Changing a minibinder against adenylate kinase

The binder covers a surface of adenylate kinase made of helices, glycine-containing loops and a little strand, where charged side chains lie among nonpolar ones. It is a 63-residue minibinder with three helices. All structures and outcomes here are computed predictions, with no affinity measurements behind them.

Target sequence: MINIVLFGKPGAGKGTQAEFLKEKYNLTHLSTGDIFRFNIKNETELGKLAKTFMDKGDLVPDAVTIKMLESEVDKNQHSKGFLFDGFPRTLAQAAALDTFLASKDQEVTATIALEADDEILVQRLLERGKTSGRVDDQDEEKIRNRYQEYNEKTAPLMSYYKNNKKFHAVNGIGTIQEITKRLSEVINNL

Starting binder: EEEERRERERMLAFLKDLRDIFMFSDEDKDADYLDELIERLKSGKLSIDEVRELVREFYDNLQ

Structure prediction before any mutation:
């Protein structure tokens, strides 16, 4: 059973790599955004519960998010492991994930961060926007602000996993195949 | 005044957490929309009540 947390800034290609890793290692991809959308759209009991918090303008408790993840884990008992994407986002969530996996006699096997210079990723997103014909200076500032927030929020998480000897940084610059090879080398040595 | 300030701060915290769910999950379109709501609430271009309605519509339009 292999459980991986994948980190990557917007534009780093995290979703593309998750798809390749999922197929290569027979992992179930658990995207928090997808799981949240599924539960809200389908009006599951957990989706209805989350919505009661959201309607008040309140944060959805981590326990609700963990129960949604647990539901997906239980649905996929034949999987070789899980690729967690978008969770954890805080130290409290990281601890909650560890507690949840321990209840299943499992653990986070590794965390892998796709690393790239912010300047390279900013230029990549701006070039992508040129094909739409709607790039302006405010878009660059918004991208940079989002990267700053992402970096600030992930730094404590990365330290947490480094201290537990579970953190791996991978150069996220290259062709899709080059990056997949680097990720595969990390996973093959776990 | 102070009550409105606290309510605005809670709404901003909620919007940022909701945006982070989508940002960390590579849902850039949804994250971008929520960032726009955050900026409009901060600048006063949207009221708290208008943001609540837009967030409700955002849920209802999740596919």
């Amino acid at each position: 059973m292999i459980n991986i947390v994948l980190f990557g800034k917007p534009g780093a290609g995290k979703g593309t790599q998750a798809e390749f890793l999922k197929e290569k290692y027979n992992l179930t991809h658990l995207s928090t955004g997808d799981i949240f959308r599924f539960n809200i759209k389908n009006e599951t009991e957990l989706g209805k519960l989350a919505k009661t918090f959201m309607d008040k303008g309140d944060l959805v408790p981590d326990a609700v998010t963990i129960k949604m993840l647990e539901s997906e884990v239980d649905k996929n008992q034949h999987s070789k492991g899980f690729l967690f994407d978008g969770f954890p986002r805080t130290l409290a969530q990281a601890a909650a994930l560890d507690t949840f996996l321990a209840s299943k006699d499992q653990e986070v096997t590794a965390t892998i961060a796709l690393e790239a210079d912010d300047e390279i990723l900013v230029q990549r997103l701006l070039e992508r926007g040129k094909t739409s014909g709607r790039v302006d200076d405010q878009d660059e500032e918004k991208i940079r602000n989002r990267y700053q927030e992402y970096n600030e929020k992930t730094a404590p998480l990365m330290s947490y996993y480094k201290n537990n000897k579970k953190f791996h940084a991978v150069n996220g610059i290259g062709t899709i195949q080059e990056i997949t090879k680097r990720l595969s080398e990390v996973i093959n040595n776990l | 005044e102070e009550e409105e300030r606290r309510e605005r701060e809670r709404m901003l915290a909620f919007l940022k957490d909701l945006r982070d769910i989508f940002m960390f999950s590579d849902e850039d379109k949804d994250a971008d929309y929520l960032d726009e709501l955050i900026e409009r609430l901060k600048s006063g271009k949207l009221s708290i009540d208008e943001v609540r309605e837009l967030v409700r519509e955002f849920y209802d339009n999740l596919q």

Each round mutates the running best, initially the starting binder, and is compared with it.

What does S25Y/D28W do, given that binder loop residue S25 hydrogen bonds to the backbone of target G33, and D28 in helix 2 grazes target P10 and R146?

Predicted binding is weaker, and the starting design stays. The variant cannot be placed on the target with confidence. Two large aromatic side chains may crowd the site, but neither mutation can be blamed individually.

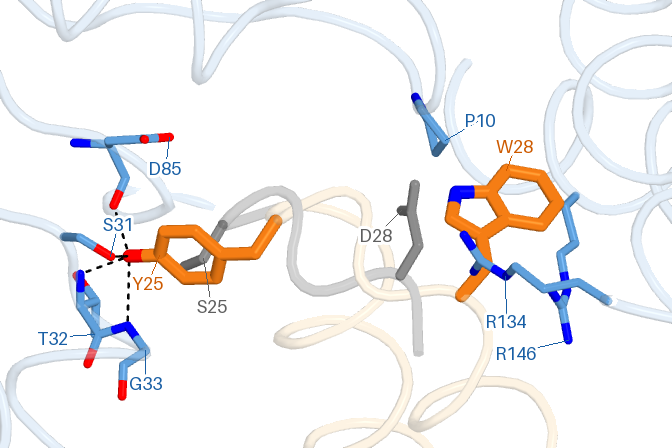
S25Y/D28W near target P10, G33 and R146, with old side chains gray, new ones orange and target residues blue. In every panel, a dashed line is a polar contact in that particular model; some don't hold up in repeat predictions, and the text doesn't count them.

What about D35E, which lengthens a helix 2 side chain that forms a salt bridge with target R146?

Predicted affinity is about the same, and the mutation is not kept. The glutamate only brushes R146, while binder Y59 gains contact with target I40. This particular salt bridge may contribute little.

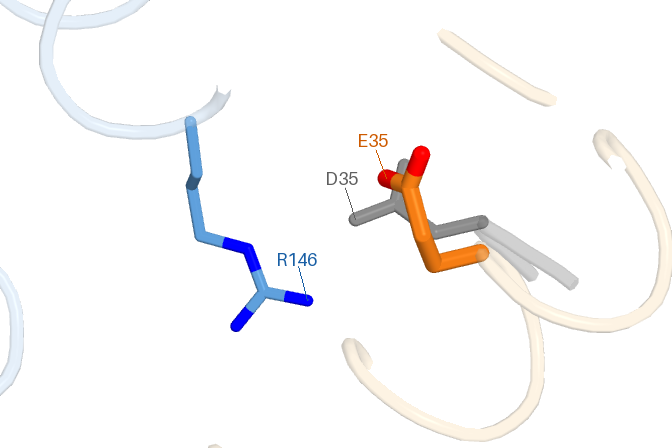
D35E beside target R146.

How does E27Q/D30S fare? Binder E27 in the loop and D30 in helix 2 both form salt bridges with target R37, and E27 also rests against that arginine, close to the negative charge of target D34.

Predicted binding is stronger, making this the running best. Q27 hydrogen bonds to target D34 and R37 and lies against G33 and R37, while S30 also hydrogen bonds to R37. Elsewhere, binder R10 and R56 gain salt bridges to target D58 and D55, respectively. Trading repulsion for a hydrogen bond plausibly helps, although the two mutations are not tested separately.

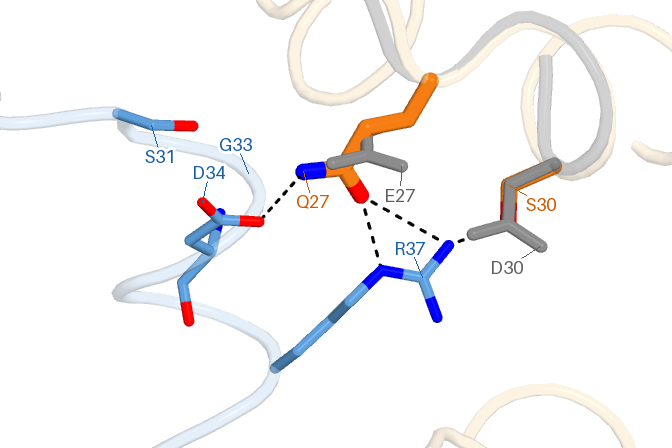
E27Q/D30S with target G33, D34 and R37.

What follows from M23F, at a helix 1 position that lies against target R146 and Y150?

The variant is inferior by the score. Phenylalanine keeps both contacts and reaches target P10, but binder D20 stops packing against target K153. The rigid ring may shift the helix where flexible methionine can adapt.

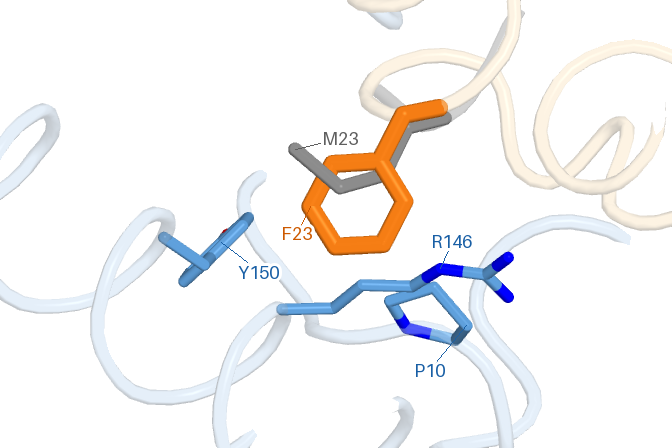
M23F among target P10, R146 and Y150.

Binder A31, in helix 2, hydrogen bonds through its backbone to target R146. What is the effect of A31E?

Predicted affinity is lower. The glutamate packs against R146 and forms a salt bridge with it, but the backbone bond is gone, as is binder M23's packing on that arginine. The new charge pair apparently fails to repay what it displaces.

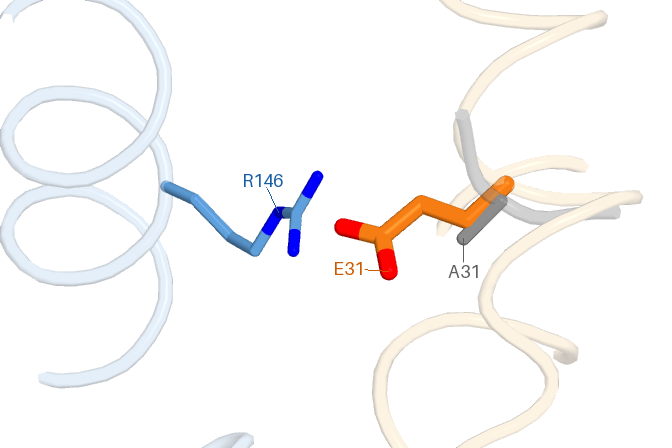
A31E next to target R146.

What happens with D26S/D32W, when binder loop residue D26 has a salt bridge to target K14 near the like-charged target D85, and D32 in helix 2 has one to target R146?

The pair gives weaker predicted binding. S26 only skims target K14 and G15, W32 settles against target V135, D139 and K142, and binder E36 gains a salt bridge to K142. Losing the original bridges probably outweighs these gains, though this round cannot divide the cost.

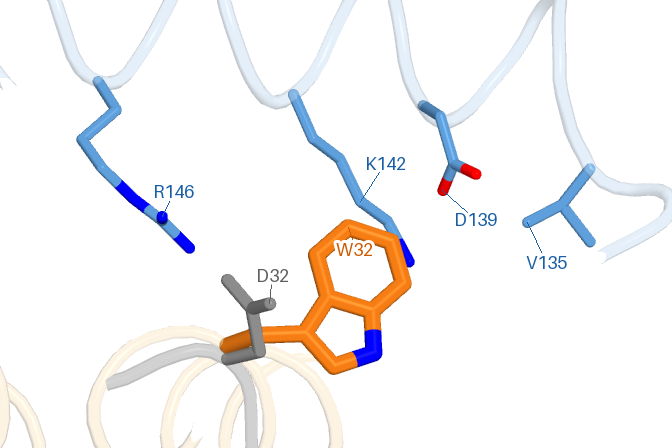
D32W with target V135, D139, K142 and R146.

And D26S alone, replacing the aspartate paired with target K14?

It is inferior to the running best by the score. Serine makes only glancing contact with K14, and binder R10 loses its bridge to target D58. The serine is thus costly even without W32, probably because it cannot balance the lysine's charge.

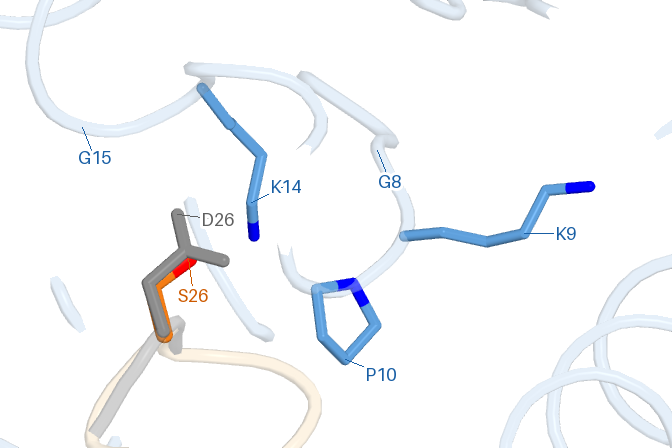
D26S near target P10, K14 and G15.

How does helix 1 take D17N/F22W? Binder D17 touches target L59 and forms a salt bridge with R89, while F22 lies against target G33 and R37.

Predicted affinity comes out lower. N17 retains the L59 contact without the salt bridge. W22 rests on G33 and hydrogen bonds to its backbone, but leaves R37. The missing charge, the larger ring or both could be responsible.

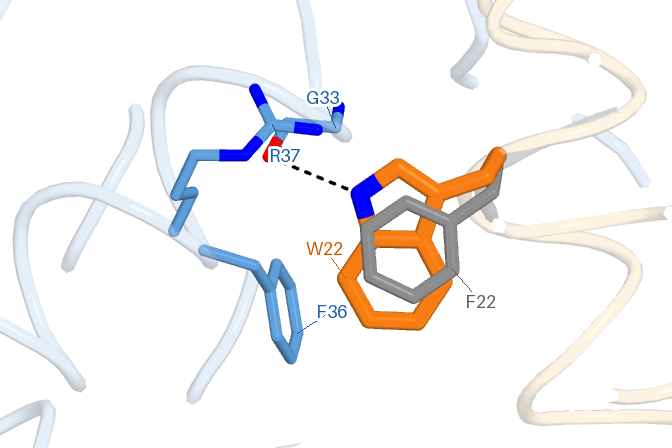
F22W beside target G33, F36 and R37.

What comes of D20S, in helix 1, where the aspartate packs against target K153 and forms a salt bridge with it?

Predicted binding is far weaker. Serine hydrogen bonds to target R89 instead, and new packing by binder M23 on target E149 and Y59 on target I40 does not compensate. The size of the drop suggests that the pairing with K153 is an anchor.

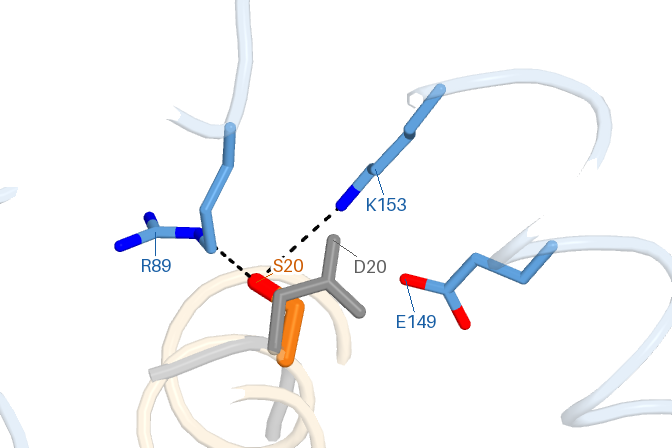
D20S with target R89, E149 and K153.

Also in helix 1, R10 forms a salt bridge with target D58, and F14 covers target M54, G57, D58 and L59. What does R10K/F14H change?

By the score, the result is inferior. K10 preserves the bridge, while H14 keeps M54 and G57 and hydrogen bonds to the D58 backbone, but loses L59. Binder Y59 also loses its contacts with target K51 and D55. A smaller, more polar ring may suit this patch less well, but its effect is not isolated.

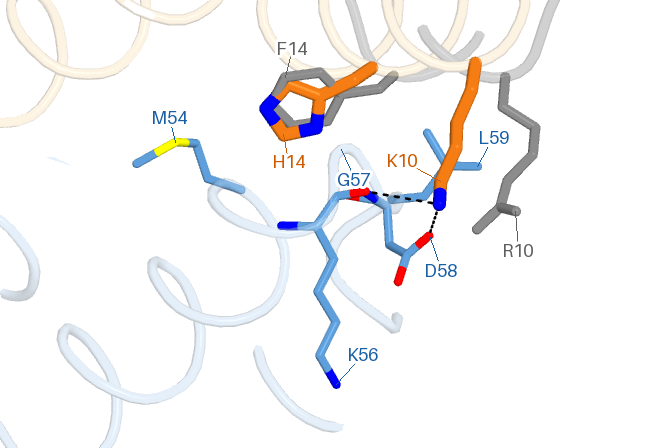
R10K/F14H near target M54, G57, D58 and L59.

What if D26T puts a branched, neutral side chain in place of the loop aspartate that bridges to target K14?

Predicted affinity is much lower. Threonine packs against K14 without pairing with its charge. Together with D26S, this points to a need for the carboxylate. Branching might also strain the loop, but the contacts do not explain why the loss is larger.

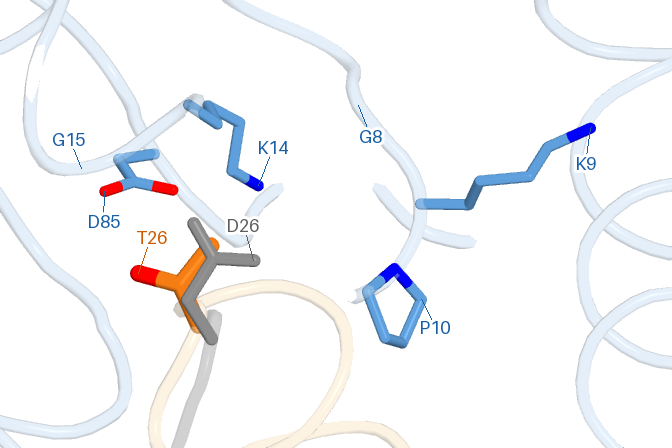
D26T among target P10, K14, G15 and D85.

How does D20M compare, with a long nonpolar side chain replacing the helix 1 partner of target K153?

It is far inferior by the score. Methionine lies against target E149 and K153, but the salt bridge is gone, as is the one between binder R10 and target D58. New contacts elsewhere, including binder I21 on target R89, do not rescue it. Packing seems a poor substitute for charge here.

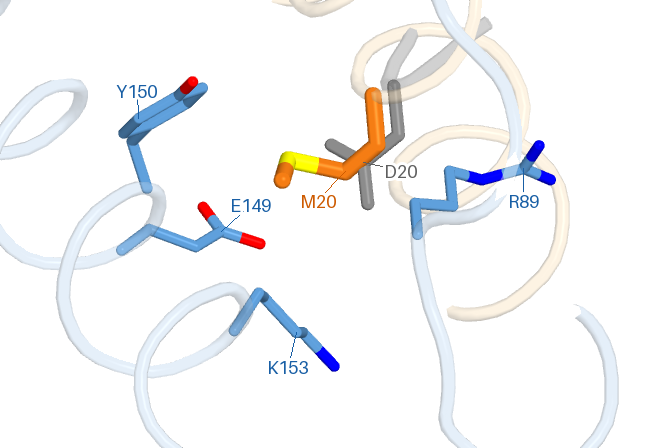
D20M beside target R89, E149, Y150 and K153.

In helix 3, Y59 rests on target K51 and M54 and hydrogen bonds to D55. What does Y59V bring?

Predicted affinity is higher, so the mutation joins E27Q/D30S in the running best. Valine packs against target I40 as well as K51 and M54, although both the hydrogen bond and binder R56's salt bridge to D55 disappear. A compact nonpolar side chain probably fits this patch more snugly.

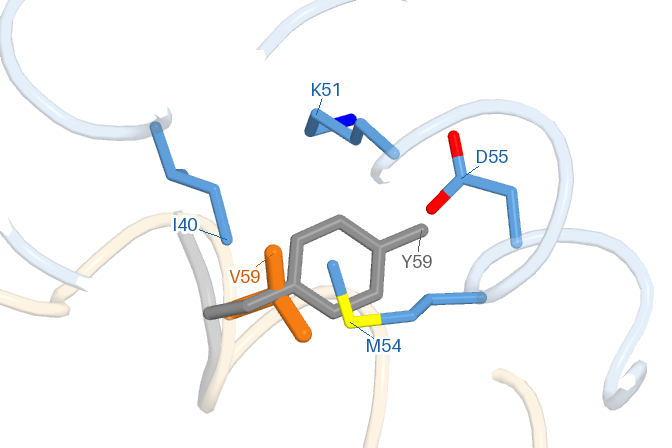
Y59V with target I40, K51, M54 and D55.

What results from E36Y, at a helix 2 position that just grazes target K142?

Predicted binding is essentially unchanged, and E36 stays. The tyrosine finds no consistent contact with the target, which suggests that this position lies at the fringe of the interface.

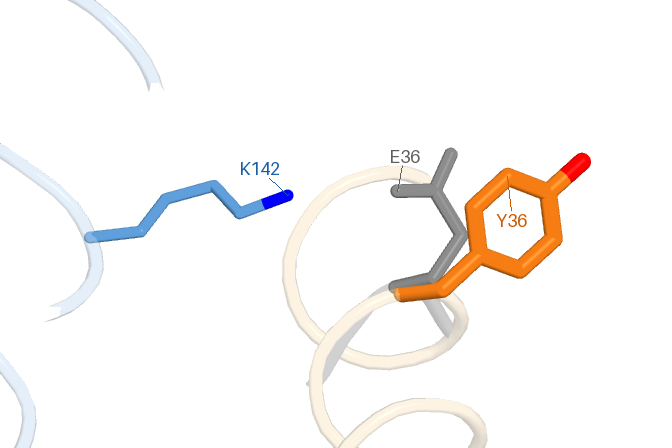
E36Y near target K142.

How does the loop respond to S25P, which replaces the serine that hydrogen bonds to the backbone of target G33?

The variant is superior by the score and becomes the running best. Proline packs against target D85, binder I21 gains backbone hydrogen bonds to target T32 and G33, and binder D20 gains contact with target R89. Binder D26 is no longer close to the like charge of D85, though it loses a hydrogen bond to target G15, and Q27 stops packing on target R37. Proline may hold the loop in a shape that seats the neighboring helix better.

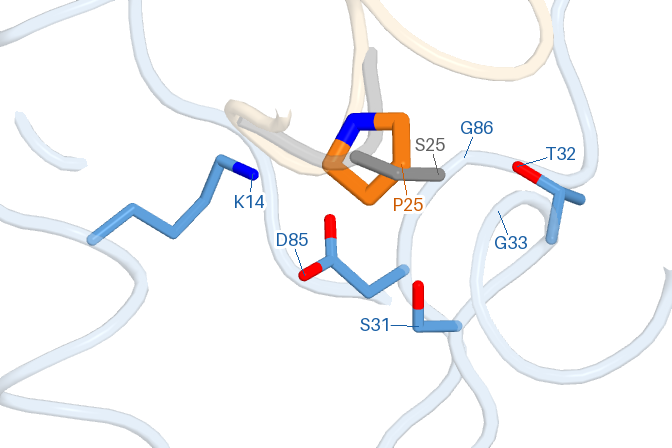
S25P among target K14, T32, G33 and D85.

What does D20A do, trimming to a methyl group the helix 1 side chain that now touches target R89 and bridges to K153?

Predicted binding is much weaker, and D20 is retained. No reliable placement emerges, so new contacts cannot be read. As with serine and methionine, the lost negative charge is the likely cause.

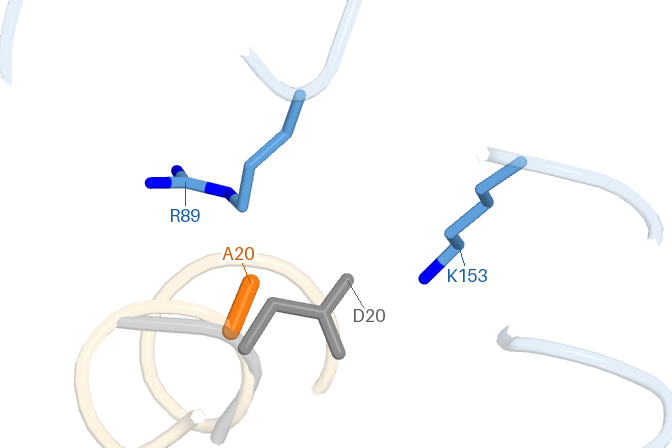
D20A laid onto the earlier design's pose, with target R89 and K153.

Which design comes out on top?

The overall best carries S25P/E27Q/D30S/Y59V. It is far superior to the start by the score, and its interface is predicted with confidence.

Final binder: EEEERRERERMLAFLKDLRDIFMFPDQDKSADYLDELIERLKSGKLSIDEVRELVREFVDNLQ

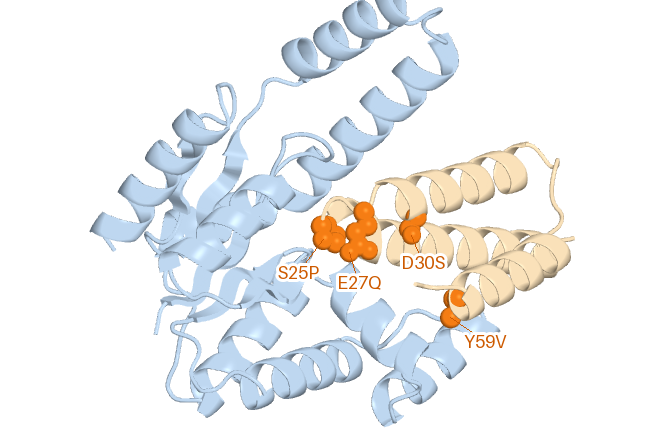
The whole final complex, with the target pale blue, the binder pale orange and side chains that differ from the start as orange spheres.

What does this target want from a binder?

The predictions most clearly favor aspartates at binder positions 20 and 26, facing target K153 and K14. Every neutral replacement tried at either lowers predicted affinity. They also favor flexible methionine over phenylalanine at 23, against target R146 and Y150. Keeping binder F14, D17 and F22 is supported only by paired mutations, while I21 and F24 supply nonpolar packing in the model but are untested.

In the loop and just beyond it, the predictions prefer proline at 25 and the neutral polar pair Q27 and S30, where target D34 and R37 present opposite charges side by side. At binder position 59 they prefer compact valine against target I40, K51 and M54. The mutations tried at 35 and 36 make little difference.

The predictions argue against placing large aromatics at 25 and 28 together, against glutamate at 31, and above all against giving up the charges at 20 and 26, even for new packing or a hydrogen bond.